# Mutating a nanobody against a bacterial gamma-butyrobetaine hydroxylase-like domain

The target surface under this nanobody is made of helices and neighboring loops, with exposed tyrosines and prolines among polar and charged side chains. It belongs to a bacterial gamma-butyrobetaine hydroxylase-like N-terminal domain-containing protein.

Target sequence: MTTVTPSKIKLHRKSCVLEVEFGEQSYHLKAEYLRVYSPSAEVKGHGPGEEVLQLNKENVAITGIEPLGNYAIKLIYSDGHDSGIYSWGYLKELGENYEANWADYLERVEKHKTEQAEAEATKDVSAVKWVNPN

Starting nanobody: QLQLVESGGGLVQAGGSMRLSCAASGFSDLRYMGWHRQAPGKQRELVAKIIGDVKPYDDSVKGRFTISRDNTKNTVYLQMNSLKVEDTAVYYCAAGRYPTSLGSLYWGQGTQVTVSS

The predicted pose of the binder on its target:
């Protein structure tokens, strides 16, 4: 299963969708989805637990596809990101789990927004000049 | 200490049921909890996972297996019904802070499930 080679890869430039076909299964993967789950160091970080939440990628397009041997493709994005090498196994994982992974991404974005709002509220309180009892 | 403690494996007759449990201790902020299996001579494959409220299943187990999670105990369960001989495998609990294979997964030791005809 994880060693299946895609039978079709097609970039739909107008809709910003990468179509990937594995046997009878066809996945239509939005550029934003592929970008926020890019397997590059910018996304996964430099070690375990250093994964970086990718924000503000709603308008990113795929501008290029480069084959890497017979096992992967590199995707080139309009925001300058070009370091993601997508193995066939990873593309299949992304396709099979699209709904779950997208829902999790949105949840992480909402959690980040909440944490930023709480941090700004704490910062605003800390910026209030308190009467020093000393 | 970060630990995944599995229980519930064993021998069962075809058509029978079995429940696997995996307790995660020492973890916070888990995004991924799930079950994988590895049959002899085959690659480890996903069986089911929980990411938030979404529970993806492998097609071969849909309608027969149910994954669930108790967040108060940080425990994931796999209820396996209508078991078939081809379900025979070592079942591994997996947990992670990231939903895809980009993130590091922590693995249990695995528990043998054997389905006899």
């Amino acid at each position: 299963m994880t060693t299946v080679t895609p039978s079709k890869i097609k970039l739909h430039r107008k809709s910003c969708v990468l179509e990937v076909e594995f046997g009878e299964q066809s996945y239509h993967l939005k550029a934003e989805y592929l970008r926020v789950y890019s397997p590059s160091a910018e996304v996964k970080g430099h070690g375990p637990g250093e994964e970086v939440l990718q924000l503000n990628k709603e308008n990113v397009a795929i501008t290029g596809i480069e084959p890497l041997g017979n096992y992967a493709i590199k995707l080139i994005y309009s925001d300058g990101h070009d370091s993601g090498i997508y193995s066939w196994g990873y593309l299949k994982e992304l396709g099979e789990n699209y709904e779950a992974n997208w829902a999790d991404y949105l949840e992480r974005v909402e959690k980040h927004k909440t944490e930023q709002a709480e941090a700004e509220a704490t910062k605003d309180v800390s910026a209030v000049k308190w009467v020093n009892p000393n | 200490q970060l630990q995944l403690v599995e229980s519930g494996g064993g021998l069962v007759q075809a058509g029978g049921s079995m429940r696997l449990s995996c307790a995660a201790s020492g973890f916070s902020d888990l995004r991924y909890m799930g079950w994988h299996r590895q049959a002899p001579g085959k690659q480890r494959e996903l069986v089911a996972k929980i990411i938030g409220d979404v529970k993806p299943y492998d097609d071969s187990v849909k309608g027969r297996f149910t994954i669930s999670r108790d967040n108060t105990k940080n425990t994931v369960y796999l209820q396996m019904n209508s078991l078939k001989v081809e379900d025979t495998a070592v079942y591994y609990c997996a947990a992670g802070r990231y939903p895809t294979s980009l993130g590091s997964l922590y693995w249990g030791q695995g528990t043998q499930v054997t389905v006899s005809s």

All structures and outcomes here are computed, and none has been confirmed by experiment. Each variant is made from the best design so far, called the parent, and compared with it. Mutations are always in the binder, whose variable loops are CDR1, CDR2 and CDR3. Numbering is sequential along each chain and follows no antibody scheme.

## 1. Position 49

In CDR2, K49 rests against the target's N97. What does K to G at position 49 do?

It is predicted to be very harmful, and the binder can no longer be placed reliably. Glycine removes the side chain and loosens the backbone, either of which could unsettle CDR2.

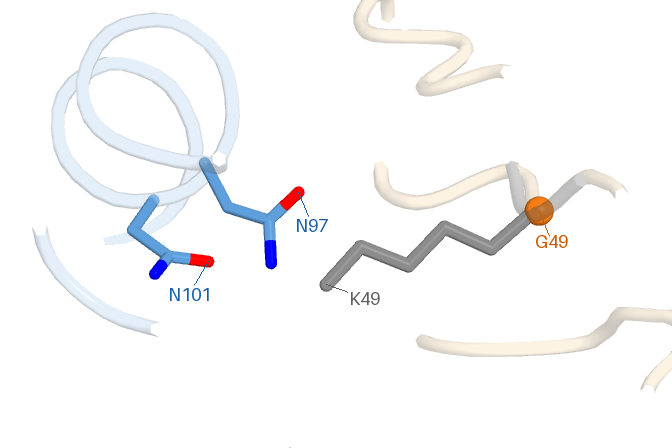
K to G at position 49, laid onto the parent's pose, with the old side chain in gray, the new residue in orange and target N97 and N101 in blue. Here and below, any dashes link polar atoms that lie close in one sampled model; the description keeps to bonds found in a majority of the models.

## 2. Position 102

L102 in CDR3 packs against target P39 and Y90. How does L to F at position 102 fare?

The variant scores below the parent, with no dependable model of the complex. Both side chains are hydrophobic, so the ring's size or flat shape is the likely problem.

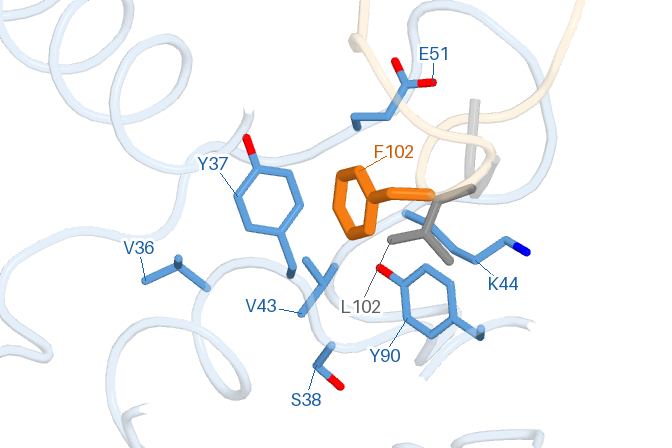
L to F at position 102, with target residues including Y37, V43 and Y90.

## 3. Position 98

The ring of Y98 in CDR3 lies against target Y37 and E51. What follows from Y to D at position 98?

The mutation is predicted to be harmless but brings no clear gain, so the parent stays. D98 packs against target K44 and forms a salt bridge with it. Binder T100 gains a hydrogen bond to the same lysine, while binder R31 and S104 gain packing on target E107 and G47, respectively. These contacts may compensate for the lost ring.

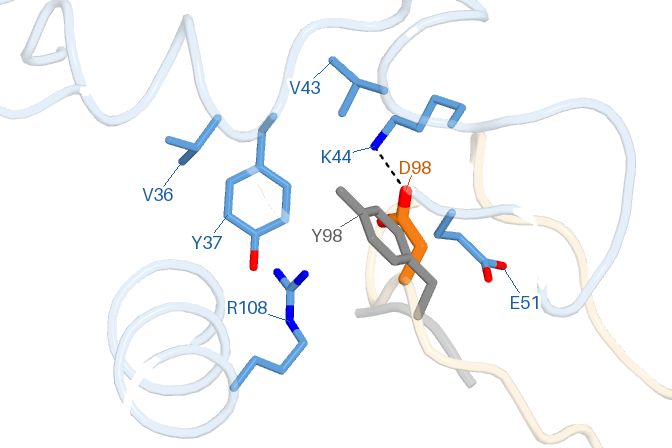
Y to D at position 98, with target residues including Y37, K44 and E51.

## 4. Positions 51 and 99

I51 in CDR2 touches target A100 and D104, and P99 in CDR3 touches target Y37 and D104. What happens with I to K at position 51 plus P to Q at position 99?

Together they score far below the parent and leave the binding mode uncertain. Losing nonpolar packing or proline's stiffness could be responsible, but neither mutation can be singled out.

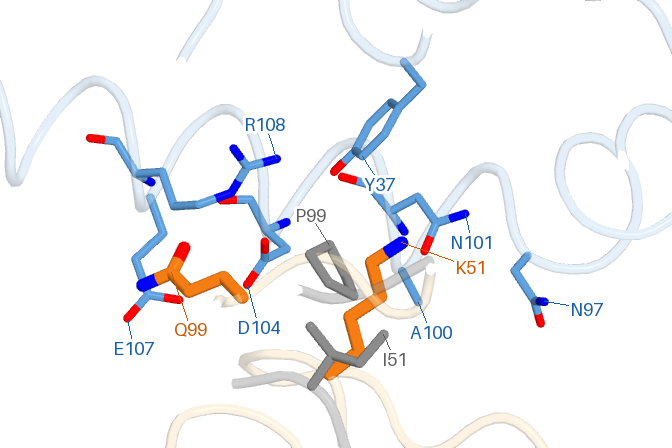
I to K at position 51 and P to Q at position 99, laid onto the parent's pose near target Y37, A100 and D104.

## 5. Positions 56 and 98

P56 in CDR2 sits on target A100, while binder Y98 meets target Y37 and E51. How does P to V at position 56 combine with Y to N at position 98?

The pair is predicted to be very harmful, and no trustworthy pose emerges. Packing could suffer in either loop, and this variant cannot say which.

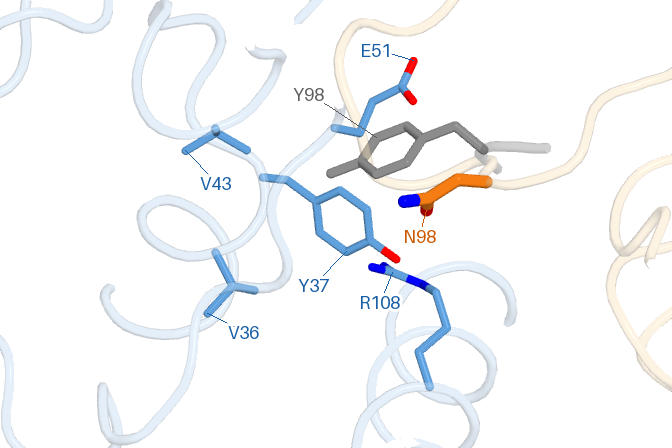
Y to N at position 98, laid onto the parent's pose near target Y37 and E51.

## 6. Positions 98 and 101

S101 in CDR3 hydrogen-bonds to target E93, including through the backbone, and binder Y98 contacts target Y37 and E51. What comes of Y to H at position 98 with S to Y at position 101?

This variant scores far below the parent, and its contacts cannot be read reliably. Tyrosine may be too large for serine's hydrogen-bonding position, or histidine may pack poorly; the effects are not separated.

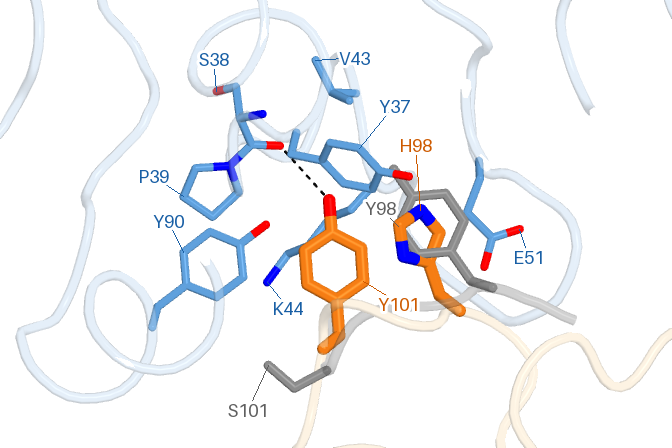
Y to H at position 98 and S to Y at position 101, with target residues including Y37, E51 and Y90.

## 7. Position 100

T100 in CDR3 leans on target Y37 and hydrogen-bonds to target Y90. What is the effect of T to F at position 100?

The prediction is that it is strongly harmful, with no settled placement for the binder. Phenylalanine lacks the hydroxyl and probably crowds the target's tyrosines.

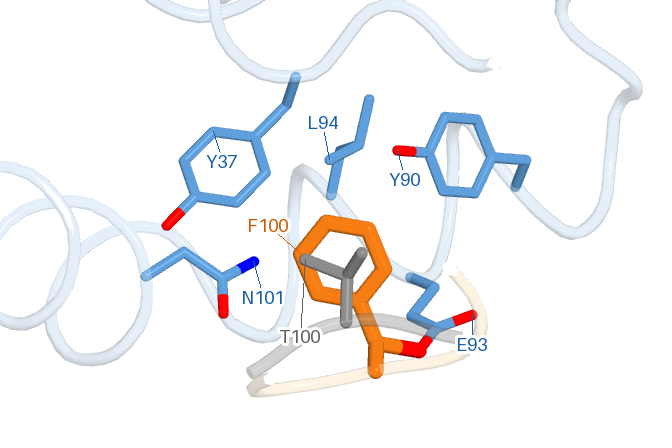
T to F at position 100, with target residues including Y37, Y90 and E93.

## 8. Position 98

The parent's Y98 still packs against target Y37 and E51. What does Y to N at position 98 do alone?

It scores far below the parent and yields no credible pose. This mutation could therefore account for variant 5, leaving the effect of valine there unknown. Asparagine resembles the tolerated aspartate in size but is neutral, so it presumably loses the ring without gaining a salt bridge to target K44.

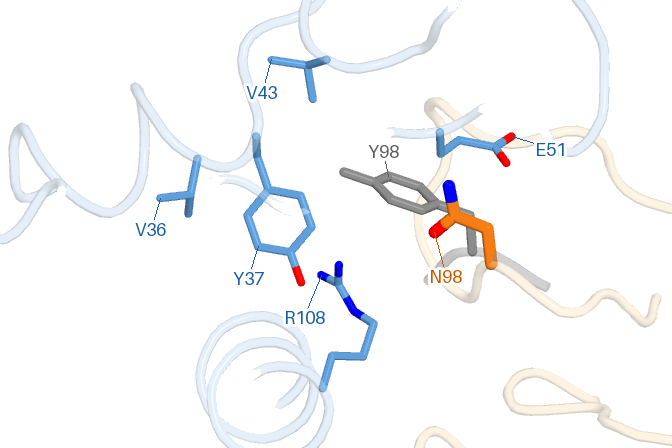
Y to N at position 98, laid onto the parent's pose near target Y37, V43 and E51.

## 9. Positions 99 and 100

Binder P99 contacts target Y37 and D104, and binder T100 contacts target Y37 and Y90. What about P to D at position 99 with T to R at position 100?

The combination is predicted to be very harmful, and the interface is left undefined. Aspartate might repel target D104, and arginine might not fit in threonine's space, but their shares are unknown.

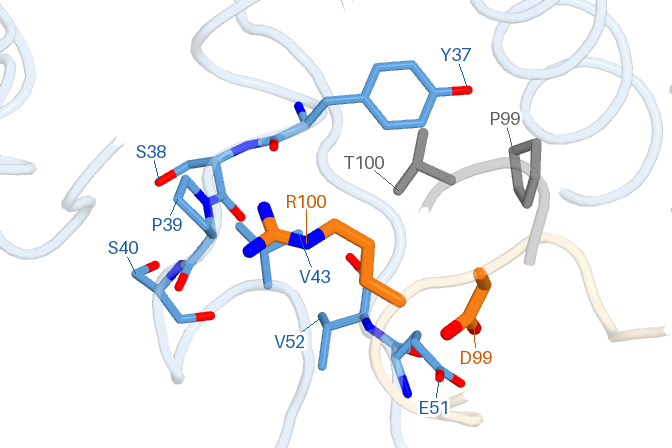
P to D at position 99 and T to R at position 100, laid onto the parent's pose near target Y37, P39 and E51.

## 10. Position 102

Binder L102 lies against target P39 and Y90. Where does L to Y at position 102 rank?

It scores below the parent, and the pose is uncertain. With phenylalanine and tyrosine both unfavorable, this spot appears to suit a branched aliphatic side chain better than a ring.

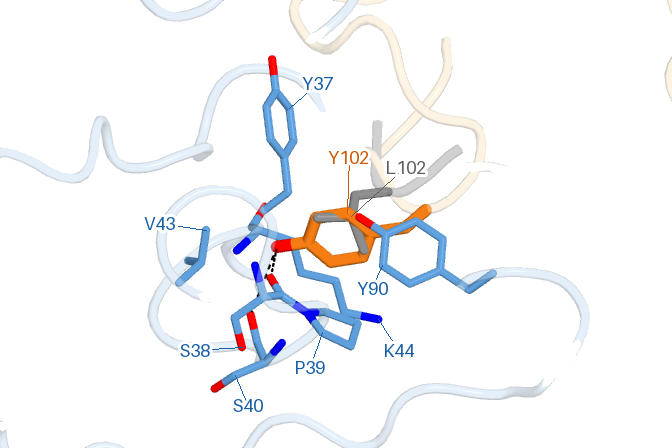
L to Y at position 102, with target residues including P39, V43 and Y90.

## 11. Position 56

Binder P56 touches target A100 on a helix. How does P to L at position 56 compare?

It is predicted to be helpful, and the variant becomes the parent. L56 packs against target N97, about a helical turn from A100. Leucine's longer reach probably suits this surface, although freeing the backbone from proline may also contribute.

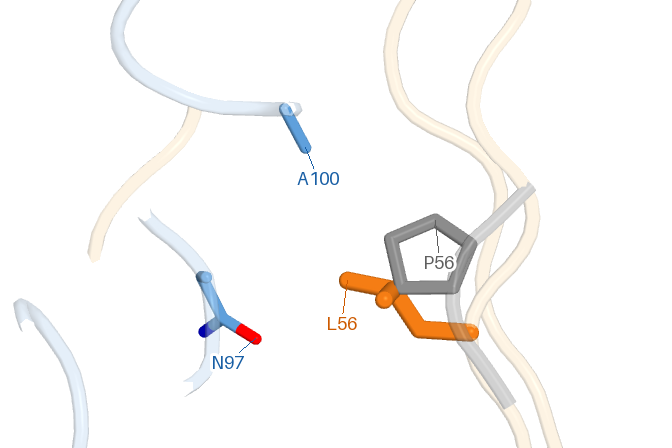
P to L at position 56, with target N97 and A100.

## 12. Positions 53 and 54

In CDR2, D53 has no persistent target contact, and V54 rests on target A100. What results from D to K at position 53 with V to T at position 54?

The variant scores far above the parent, and both mutations are carried forward. K53 only grazes target E107, and T54 keeps the contact with A100. Binder I51 gains packing on target N97, as does binder P99 on target R108. Replacing a negative charge with a positive one near an acidic residue plausibly helps, while threonine preserves valine's branched shape. Neither mutation is tested alone, so the credit belongs to the pair.

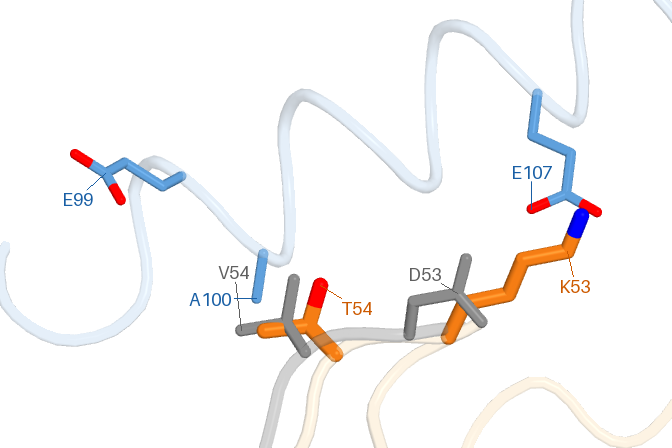
D to K at position 53 and V to T at position 54, with target E99, A100 and E107.

## 13. Positions 31 and 104

R31 in CDR1 forms salt bridges with target D104 and E107 and lies against target R108 despite their like charges. S104 in CDR3 touches target P48. What do R to E at position 31 and S to M at position 104 do together?

They are predicted to be very harmful, and no reliable complex is obtained. A glutamate facing acidic partners is a reasonable suspect, though methionine's part cannot be excluded.

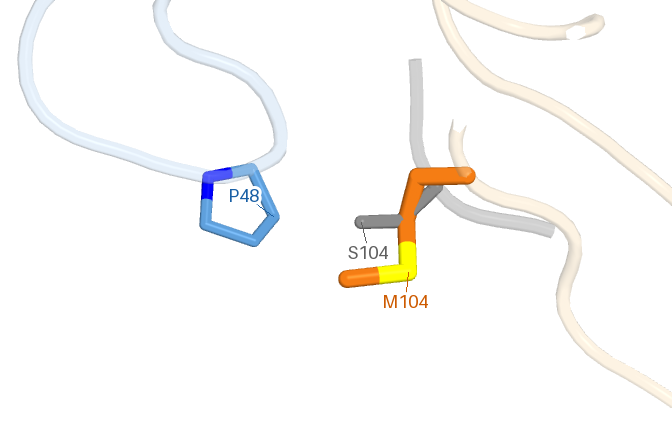
S to M at position 104, laid onto the parent's pose beside target P48.

## 14. Position 55

K55 in CDR2 makes no lasting contact with the target. What is the effect of K to P at position 55?

This variant scores above the parent and replaces it. P55 has no consistent target contact either, so its contacts do not explain the gain. Proline may hold CDR2 in a favorable shape.

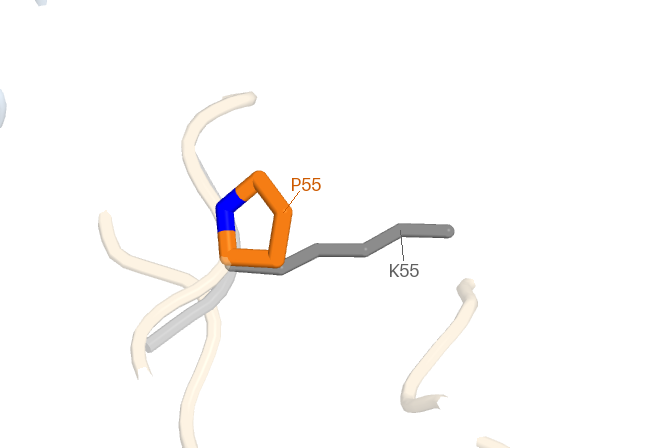
K to P at position 55, with no target residue close enough to be drawn.

## 15. Position 98

In the current parent, Y98 again meets target Y37 and E51. How does Y to W at position 98 fare?

Tryptophan scores far below tyrosine. W98 keeps both partners and adds target V43, and binder K53 packs against target E107, but binder T100 loses its hydrogen bond to target Y90. The larger ring may shift CDR3, costing more than the added packing returns.

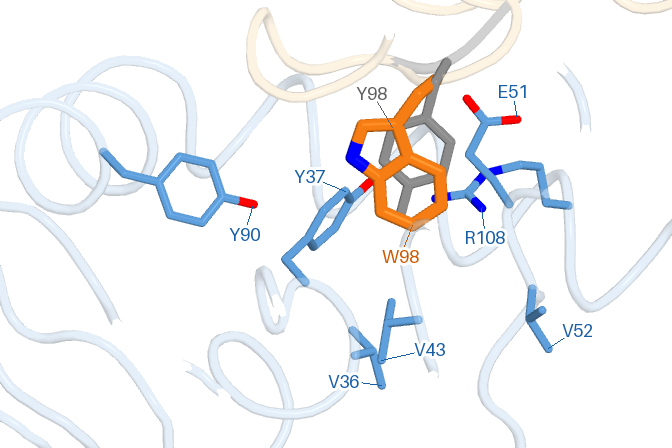
Y to W at position 98, with target residues including Y37, V43, E51 and Y90.

## 16. Position 104

Binder S104 touches P48 in a target loop. What does S to Y at position 104 change?

It is predicted to be harmless, scoring about level with the parent, which is retained. Y104 still packs against P48, and binder L102 gains contact with target K44. There seems to be room for a ring here, but little reward.

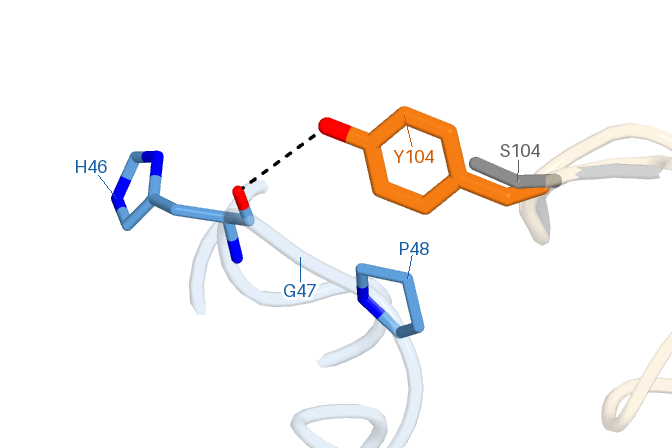
S to Y at position 104, with target H46, G47 and P48.

## The best design and what the target favors

The best design is variant 14, which scores far above the start and has a confidently predicted interface. It carries D to K at position 53, V to T at position 54, K to P at position 55 and P to L at position 56.

Final nanobody: QLQLVESGGGLVQAGGSMRLSCAASGFSDLRYMGWHRQAPGKQRELVAKIIGKTPLYDDSVKGRFTISRDNTKNTVYLQMNSLKVEDTAVYYCAAGRYPTSLGSLYWGQGTQVTVSS

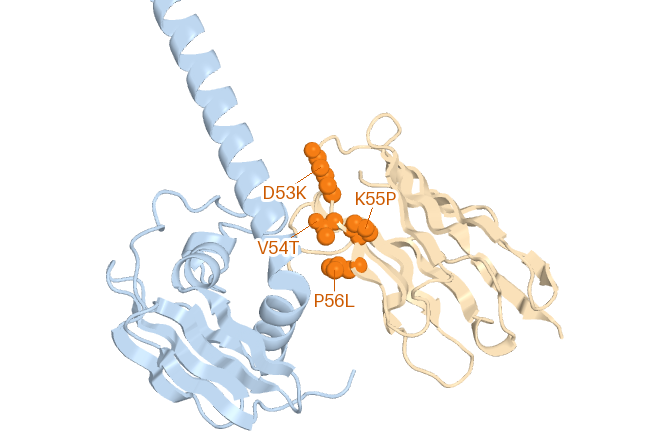
The whole final complex, with the target in pale blue, the binder in pale orange and the side chains that differ from the start as orange spheres.

In CDR3, the predictions favor a close fit around the target's tyrosines. Binder P99 packs on target Y37, D104 and R108; the small hydroxyl-bearing T100 and S101 hydrogen-bond to target Y90 and E93, respectively; and the aliphatic L102 covers target P39 and Y90. Binder position 98 takes tyrosine, or an aspartate that reaches target K44, while position 104 accepts serine or tyrosine.

Along the target's helical stretch from N97 to K111, the predictions favor complementary charges and side-chain packing. Binder R31 pairs with target D104 and E107, binder K53 now forms a salt bridge with E107, and binder D29, never varied, pairs with target K111. Binder K49 hydrogen-bonds to target N97, while the branched I51, T54 and L56 cover target N97 and A100, with proline preferred at binder position 55.

The predictions argue against glycine at binder position 49, asparagine or tryptophan at 98, phenylalanine at 100, and phenylalanine or tyrosine at 102. Evidence from paired mutations also suggests, less firmly, avoiding an acid at 31, lysine at 51, glutamine or aspartate at 99, arginine at 100 and a bulky ring at 101.